Designing a minibinder against an ABM domain-containing protein

The surface this binder covers is formed by two helical stretches of the target, along with neighbouring strands and a loop. It mixes leucine, valine and aromatic side chains with charged ones, including several arginines. The target is an ABM domain-containing protein from Actinomycetota, and the binder is a helical protein of 75 residues.

Target sequence: MKESTYAYVQDVAEEWENYERLVAVLGDGVPAGLIVHVAGPTDSGFRIIDVWESQAAWERFRNERLRPAVRRLAGDASAARPPTFRDLRGTHVLRPDNRAER

Starting binder sequence: NPADPVVVMFIMSEMDQGESPSDVAEHLVDVIGDLSRERQERILRRLREKARNKPNEAEVNEMVDRVERKLAAMS

All structures and effects on binding described here come from computation, not experiment. Each mutant is made from, and compared with, the baseline, meaning the best design so far.

1. Is changing binder Pro5 to Arg and Gln17 to Met expected to raise or lower affinity? Prediction: It raises affinity, and this mutant becomes the baseline. In the binder's first helix, Gln17 only grazes target Trp58, whereas Met17 lies against target Tyr6, Tyr8, Gln10 and Trp58. A flexible, nonpolar chain plausibly suits this aromatic patch. Position 5 hardly meets the target before or after, but neither change is tested alone.

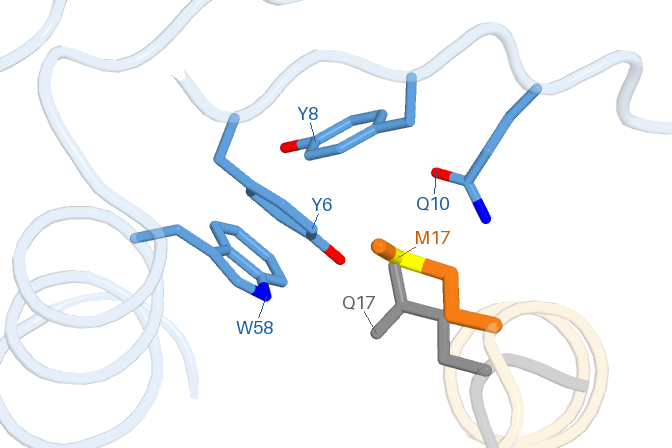
Gln17 to Met beside target Tyr6, Tyr8, Gln10 and Trp58, with the old side chain gray, the new one orange and target residues blue. Here and below, any dashes link polar atoms that lie close in one sampled model; the text goes by what most predictions agree on, which may be fewer bonds.

2. With Phe10 to Lys and Lys50 to Tyr, does the binder become less sticky toward the target? Prediction: Yes, less sticky, so the baseline stays. In the first helix, Phe10 touches target Leu66, Arg67 and Val70; lysine trades Arg67 for Leu22, bringing a charge among nonpolar side chains. In the third helix, Tyr50 keeps the hydrogen bond to the backbone of target Ala13 but loses lysine's salt bridge to target Glu14. Either change could be costly.

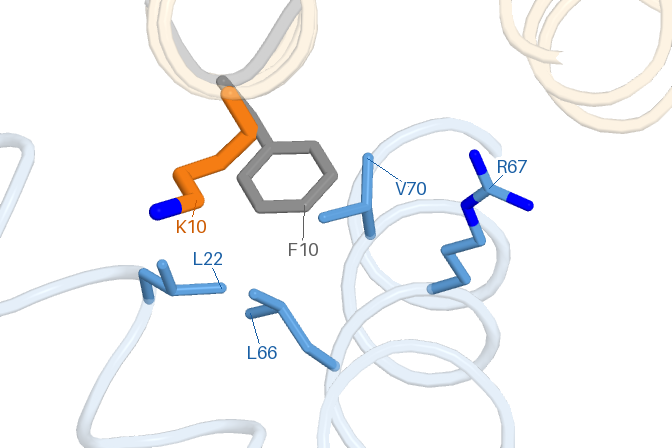
Phe10 to Lys, with target Leu22, Leu66, Arg67 and Val70.

3. After Phe10 to Val alone, does the binder attach better than before? Prediction: Yes, it attaches better, and Val10 is carried forward. Valine gives up target Arg67 and sits against Leu22, Leu66 and Val70. Binder Ser13 gains a hydrogen bond to target Gln10, and binder Glu19 a salt bridge to target Arg67. Lysine reaches the same partners as valine, so the benefit may lie in being both compact and nonpolar.

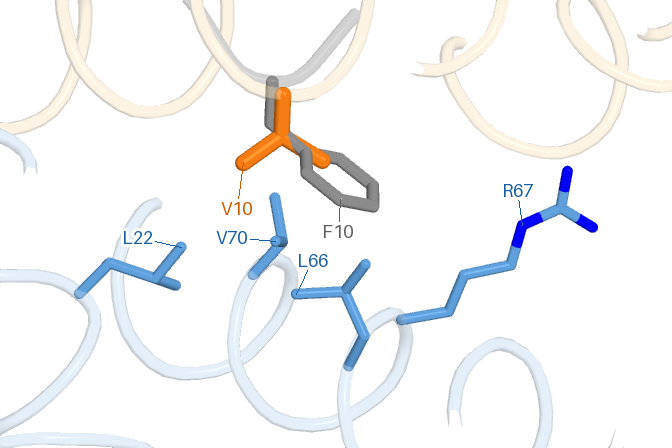
Phe10 to Val, with target Leu22, Leu66, Arg67 and Val70.

4. Would I regret ordering the binder with Val6 to Gln and Val10 to Gln? Prediction: Probably; binding gets far worse, and both valines stay. In the baseline, Val6 touches target Asn18, Arg21, Leu22 and Leu73, with Val10 one helical turn along. The mutant cannot be placed reliably on the target, so its contacts are unknown. Two polar amides may be poor substitutes on this largely greasy surface.

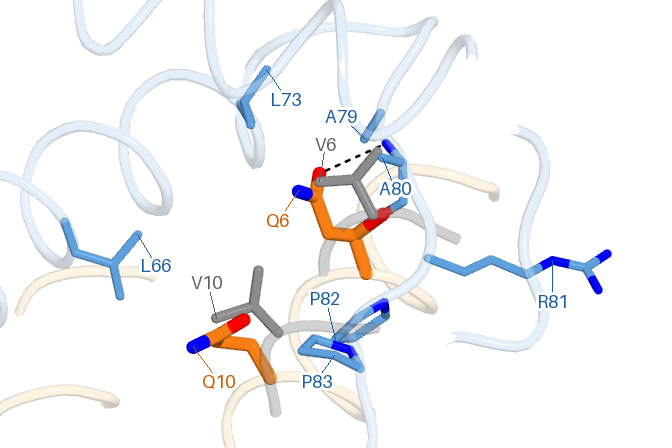
Val6 to Gln and Val10 to Gln, with target Leu66, Leu73 and Ala79 through Pro83.

5. Do His27 to Phe and Gly33 to His make this a weaker binder? Prediction: No, a stronger one, and both changes join the baseline. In the second helix, His27 touches and hydrogen-bonds to target Arg67. Phenylalanine loses that bond but spreads across target Arg67, Val70 and Arg71, plausibly using the arginines' nonpolar stems. Position 33 makes no lasting contact in either form, so Phe27 is the likelier contributor, though this pair alone cannot establish that.

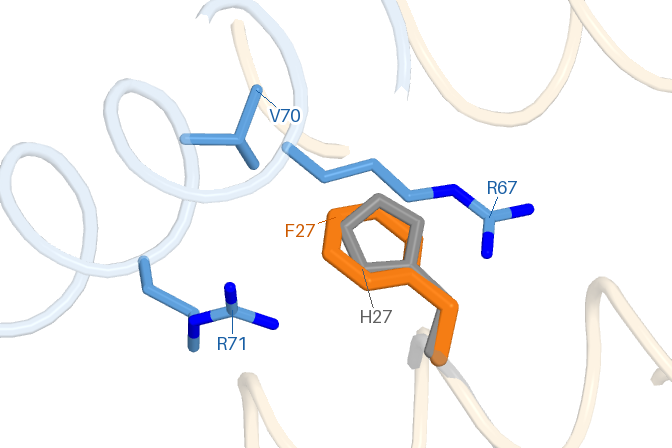
His27 to Phe, with target Arg67, Val70 and Arg71.

6. What is the expected outcome of changing binder Phe27 to Ile? Prediction: Probably greatly diminished binding, so Phe27 stays. Isoleucine holds on to target Arg67 but reaches neither Val70 nor Arg71, and a new contact between binder Val7 and target Val70 does not compensate. This single change suggests that the position needs the ring's breadth as well as its nonpolar character.

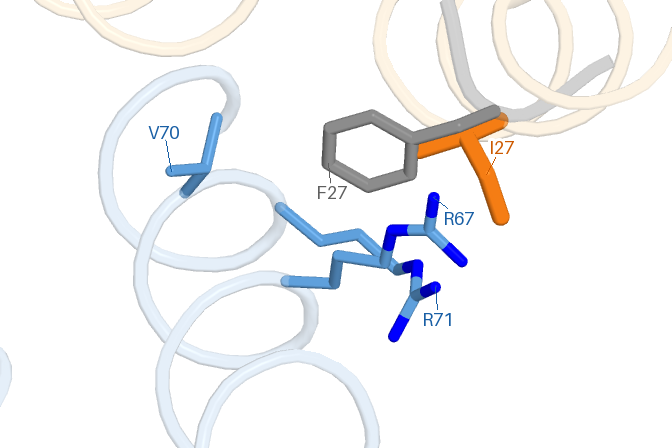
Phe27 to Ile, with target Arg67, Val70 and Arg71.

7. Is changing binder Ala3 to Tyr and Glu14 to Gly expected to enhance or reduce affinity? Prediction: It reduces affinity sharply, and neither change is kept. Tyr3 retains target Leu73 and adds Arg21. Gly14 loses the glutamate's contact with target Arg62 and its salt bridge to Arg67. Glycine may also loosen the first helix, but the tyrosine could share the blame.

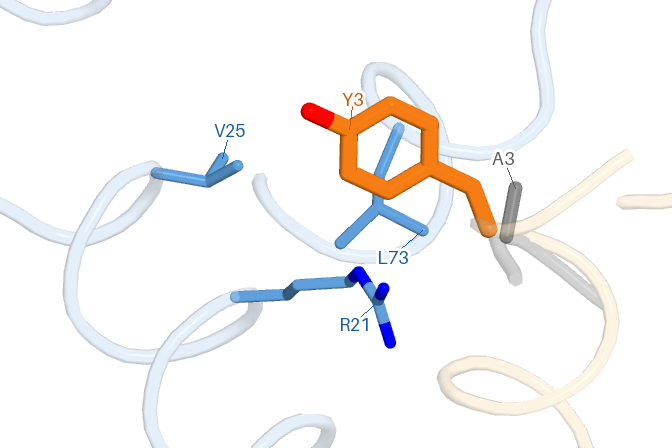
Ala3 to Tyr, with target Arg21, Val25 and Leu73.

8. With Ala3 to Phe and Glu14 to Asp, does the binder become less sticky? Prediction: Yes, much less sticky, so the baseline stands. Phe3 touches target Leu73, as alanine does. The shorter Asp14 still pairs with target Arg67 but misses Arg62, and binder Val10 loses target Leu66. This mutant and the previous one both enlarge position 3 and shorten position 14, so either added bulk or lost reach could explain them.

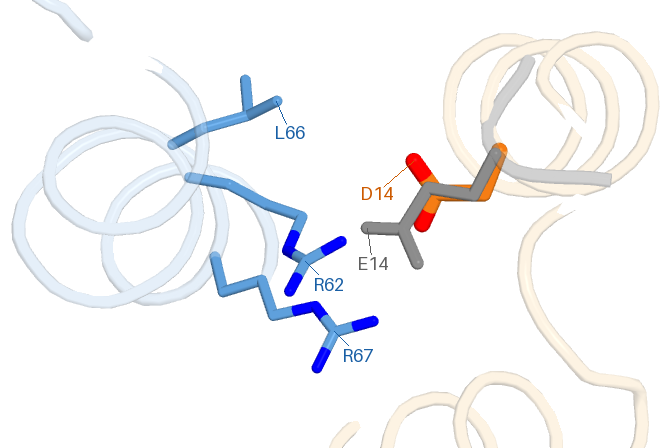
Binder Glu14 to Asp, with target Arg62, Leu66 and Arg67.

9. After Met17 to Tyr, does the binder attach better? Prediction: No, it attaches less well, and Met17 stays. Tyrosine keeps target Gln10 and hydrogen-bonds to the backbone of Asp11, but leaves Tyr6, Tyr8 and Trp58. Binder Val10, Ser13 and Glu14 also give up contacts. The new hydrogen bond apparently cannot repay the lost packing.

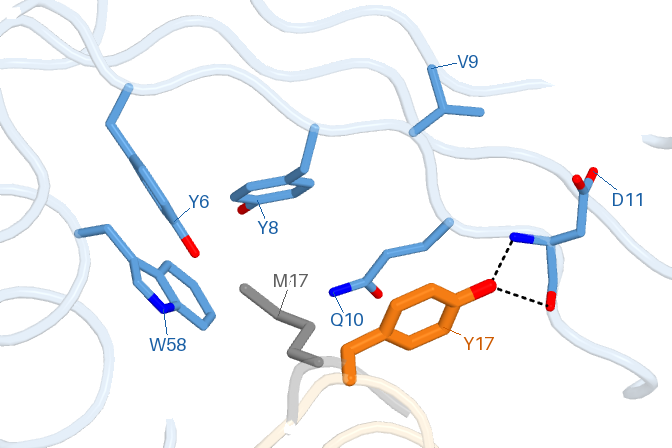
Met17 to Tyr, with target Tyr6, Tyr8, Val9, Gln10, Asp11 and Trp58.

10. Would I regret ordering the binder with Met17 to Trp? Prediction: Probably; binding gets far worse, and the change is dropped. Tryptophan touches target Tyr6, Tyr8 and Gln10 and hydrogen-bonds to Tyr6, yet loses Trp58. Contacts also disappear at binder Met9, Ser13 and Phe27. A large, rigid ring may shift the binder where methionine can bend to fit.

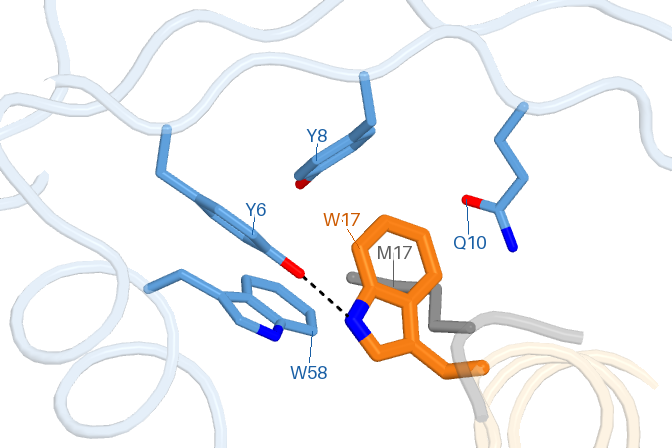
Met17 to Trp, with target Tyr6, Tyr8, Gln10 and Trp58.

11. Do Val6 to Leu and Arg39 to Trp make this a weaker binder? Prediction: Yes, far weaker, so neither is kept. Leu6 retains target Asn18 and Leu73 but exchanges Leu22 for Arg21. In the third helix, Trp39 loses arginine's hydrogen bond to the backbone of target Ala74 and finds no stable partner. Poorer fit at position 6, the missing bond, or both may be responsible.

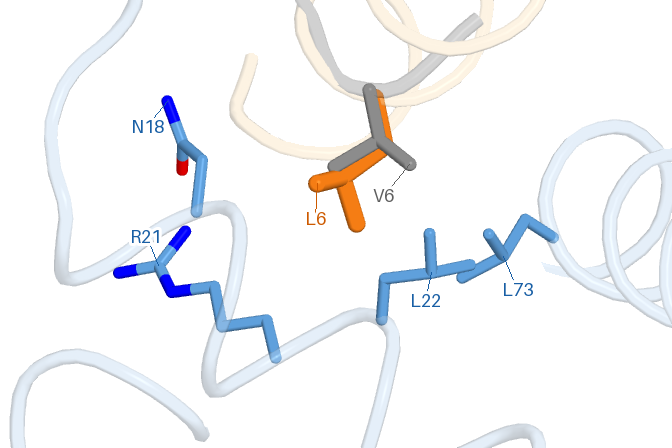
Val6 to Leu, with target Asn18, Arg21, Leu22 and Leu73.

12. What is the expected outcome of changing binder Arg5 to Trp and Val31 to Ile? Prediction: Probably diminished binding, leaving the baseline in place. Position 5 still only brushes the target. Val31 touches target Val70 and Arg71, while Ile31 keeps only Arg71, which binder Phe27 now loses. The extra carbon may crowd the second helix, although a cost from Trp5 cannot be excluded.

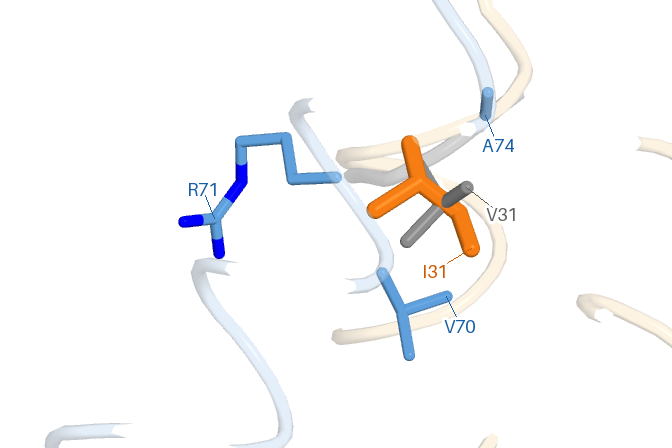
Val31 to Ile, with target Val70, Arg71 and Ala74.

13. Is changing binder Asp30 to Glu expected to raise or lower affinity? Prediction: Neither appreciably, so Asp30 stays. Both acids form a salt bridge from the second helix to target Arg71. That long, flexible arginine can presumably accommodate either length.

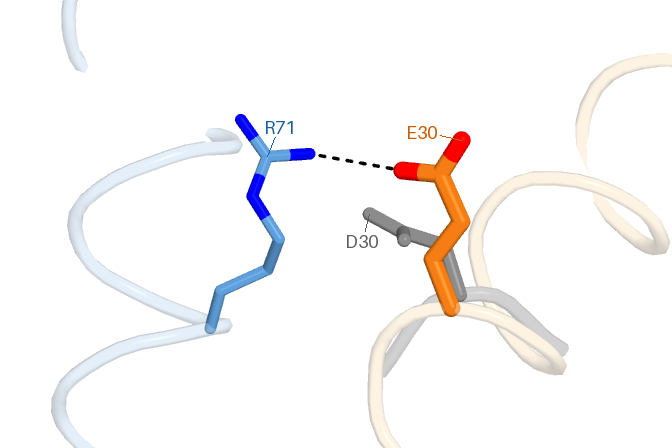
Asp30 to Glu, with target Arg71.

14. With Val6 to Ile and Glu19 to Pro, does the binder become less sticky? Prediction: No, about equally sticky, and the baseline is retained. Ile6, branched like valine, keeps target Asn18, Leu22 and Leu73 and adds Arg21. In the binder's loop, Pro19 replaces a salt bridge to target Arg62 with packing against Trp58 and Arg62. The changes may each be neutral, or they may cancel.

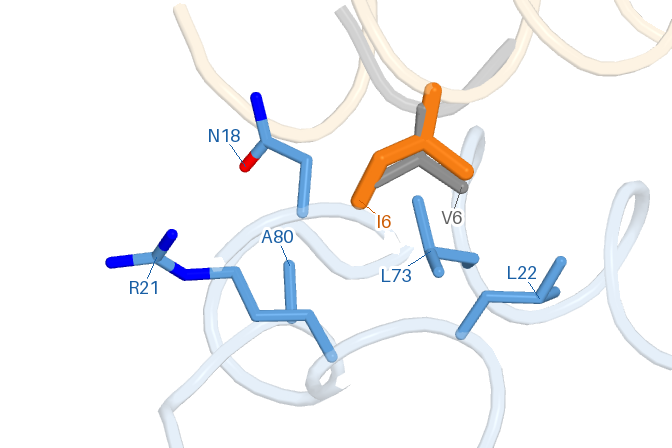
Val6 to Ile, with target Asn18, Arg21, Leu22, Leu73 and Ala80.

15. After Met17 to Leu and Phe27 to Asp, does the binder attach better? Prediction: No, it attaches far less well, and both changes are dropped. Leu17 keeps target Tyr8, Gln10 and Trp58 but misses Tyr6. Asp27 loses target Val70 and Arg71 and forms a salt bridge to Arg67, while binder Glu14 loses its own bridge to that arginine. The mutant seems to sacrifice packing merely to swap one charge pair for another.

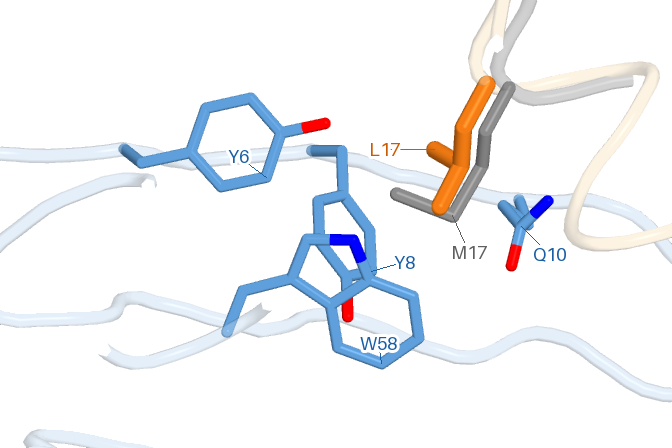
Met17 to Leu, with target Tyr6, Tyr8, Gln10 and Trp58.

16. Would I regret ordering the binder with Val24 to Ala and Asp30 to Asn? Prediction: Not really; binding is about unchanged, and the baseline stays. In the second helix, position 24 loses only a glancing contact with target Arg67. Asn30 replaces the salt bridge to target Arg71 with a hydrogen bond and packing, perhaps offsetting binder Phe27's loss of that arginine. A charge at position 30 appears dispensable.

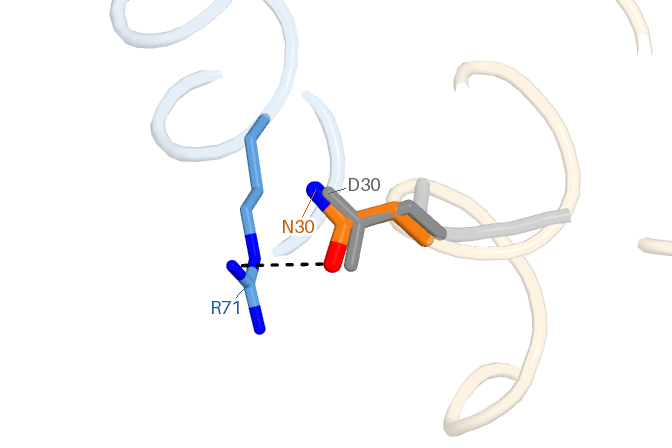
Asp30 to Asn, with target Arg71.

The best design overall is mutant 5, which carries Pro5 to Arg, Phe10 to Val, Gln17 to Met, His27 to Phe and Gly33 to His. It is predicted to bind far better than the start, and its interface is modelled with confidence.

Final binder sequence: NPADRVVVMVIMSEMDMGESPSDVAEFLVDVIHDLSRERQERILRRLREKARNKPNEAEVNEMVDRVERKLAAMS

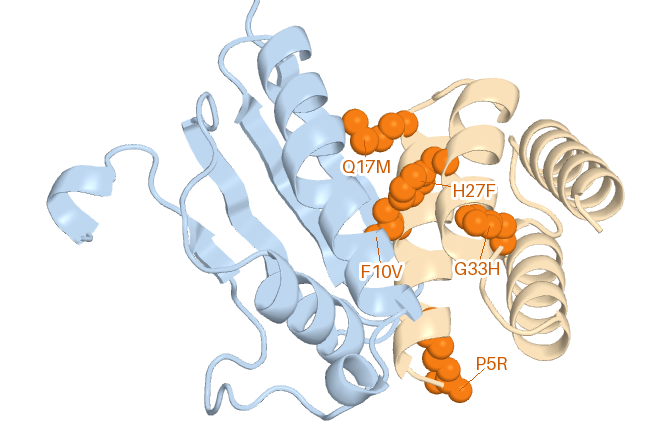
The final complex, with the target pale blue, the binder pale orange and side chains that differ from the start as orange spheres.

For this target, the predictions favor compact nonpolar side chains on the binder's first helix: valine, or perhaps isoleucine, at position 6 and valine at 10, facing target Leu22, Leu66, Val70 and Leu73. They favor flexible methionine at 17 against the target's aromatic patch, and phenylalanine at 27 across target Arg67, Val70 and Arg71, with binder Val31 alongside. Binder Met9 and Ser13 also sit in the interface, though neither is varied.

Around this core, the favored designs keep binder Glu14 paired with target Arg67, binder Arg39 with the backbone of target Ala74, and binder Lys50 with target Glu14. The evidence for these comes only from paired changes. Position 30 accepts either acid, and apparently an amide, opposite target Arg71.

The predictions argue most directly against phenylalanine at binder position 10, tyrosine or tryptophan at 17, and isoleucine at 27. Paired changes also caution against polar residues at 6 and 10, large rings at 3, a shorter side chain at 14, and aspartate at 27. At the core positions, they favor a close nonpolar fit over an added hydrogen bond or salt bridge.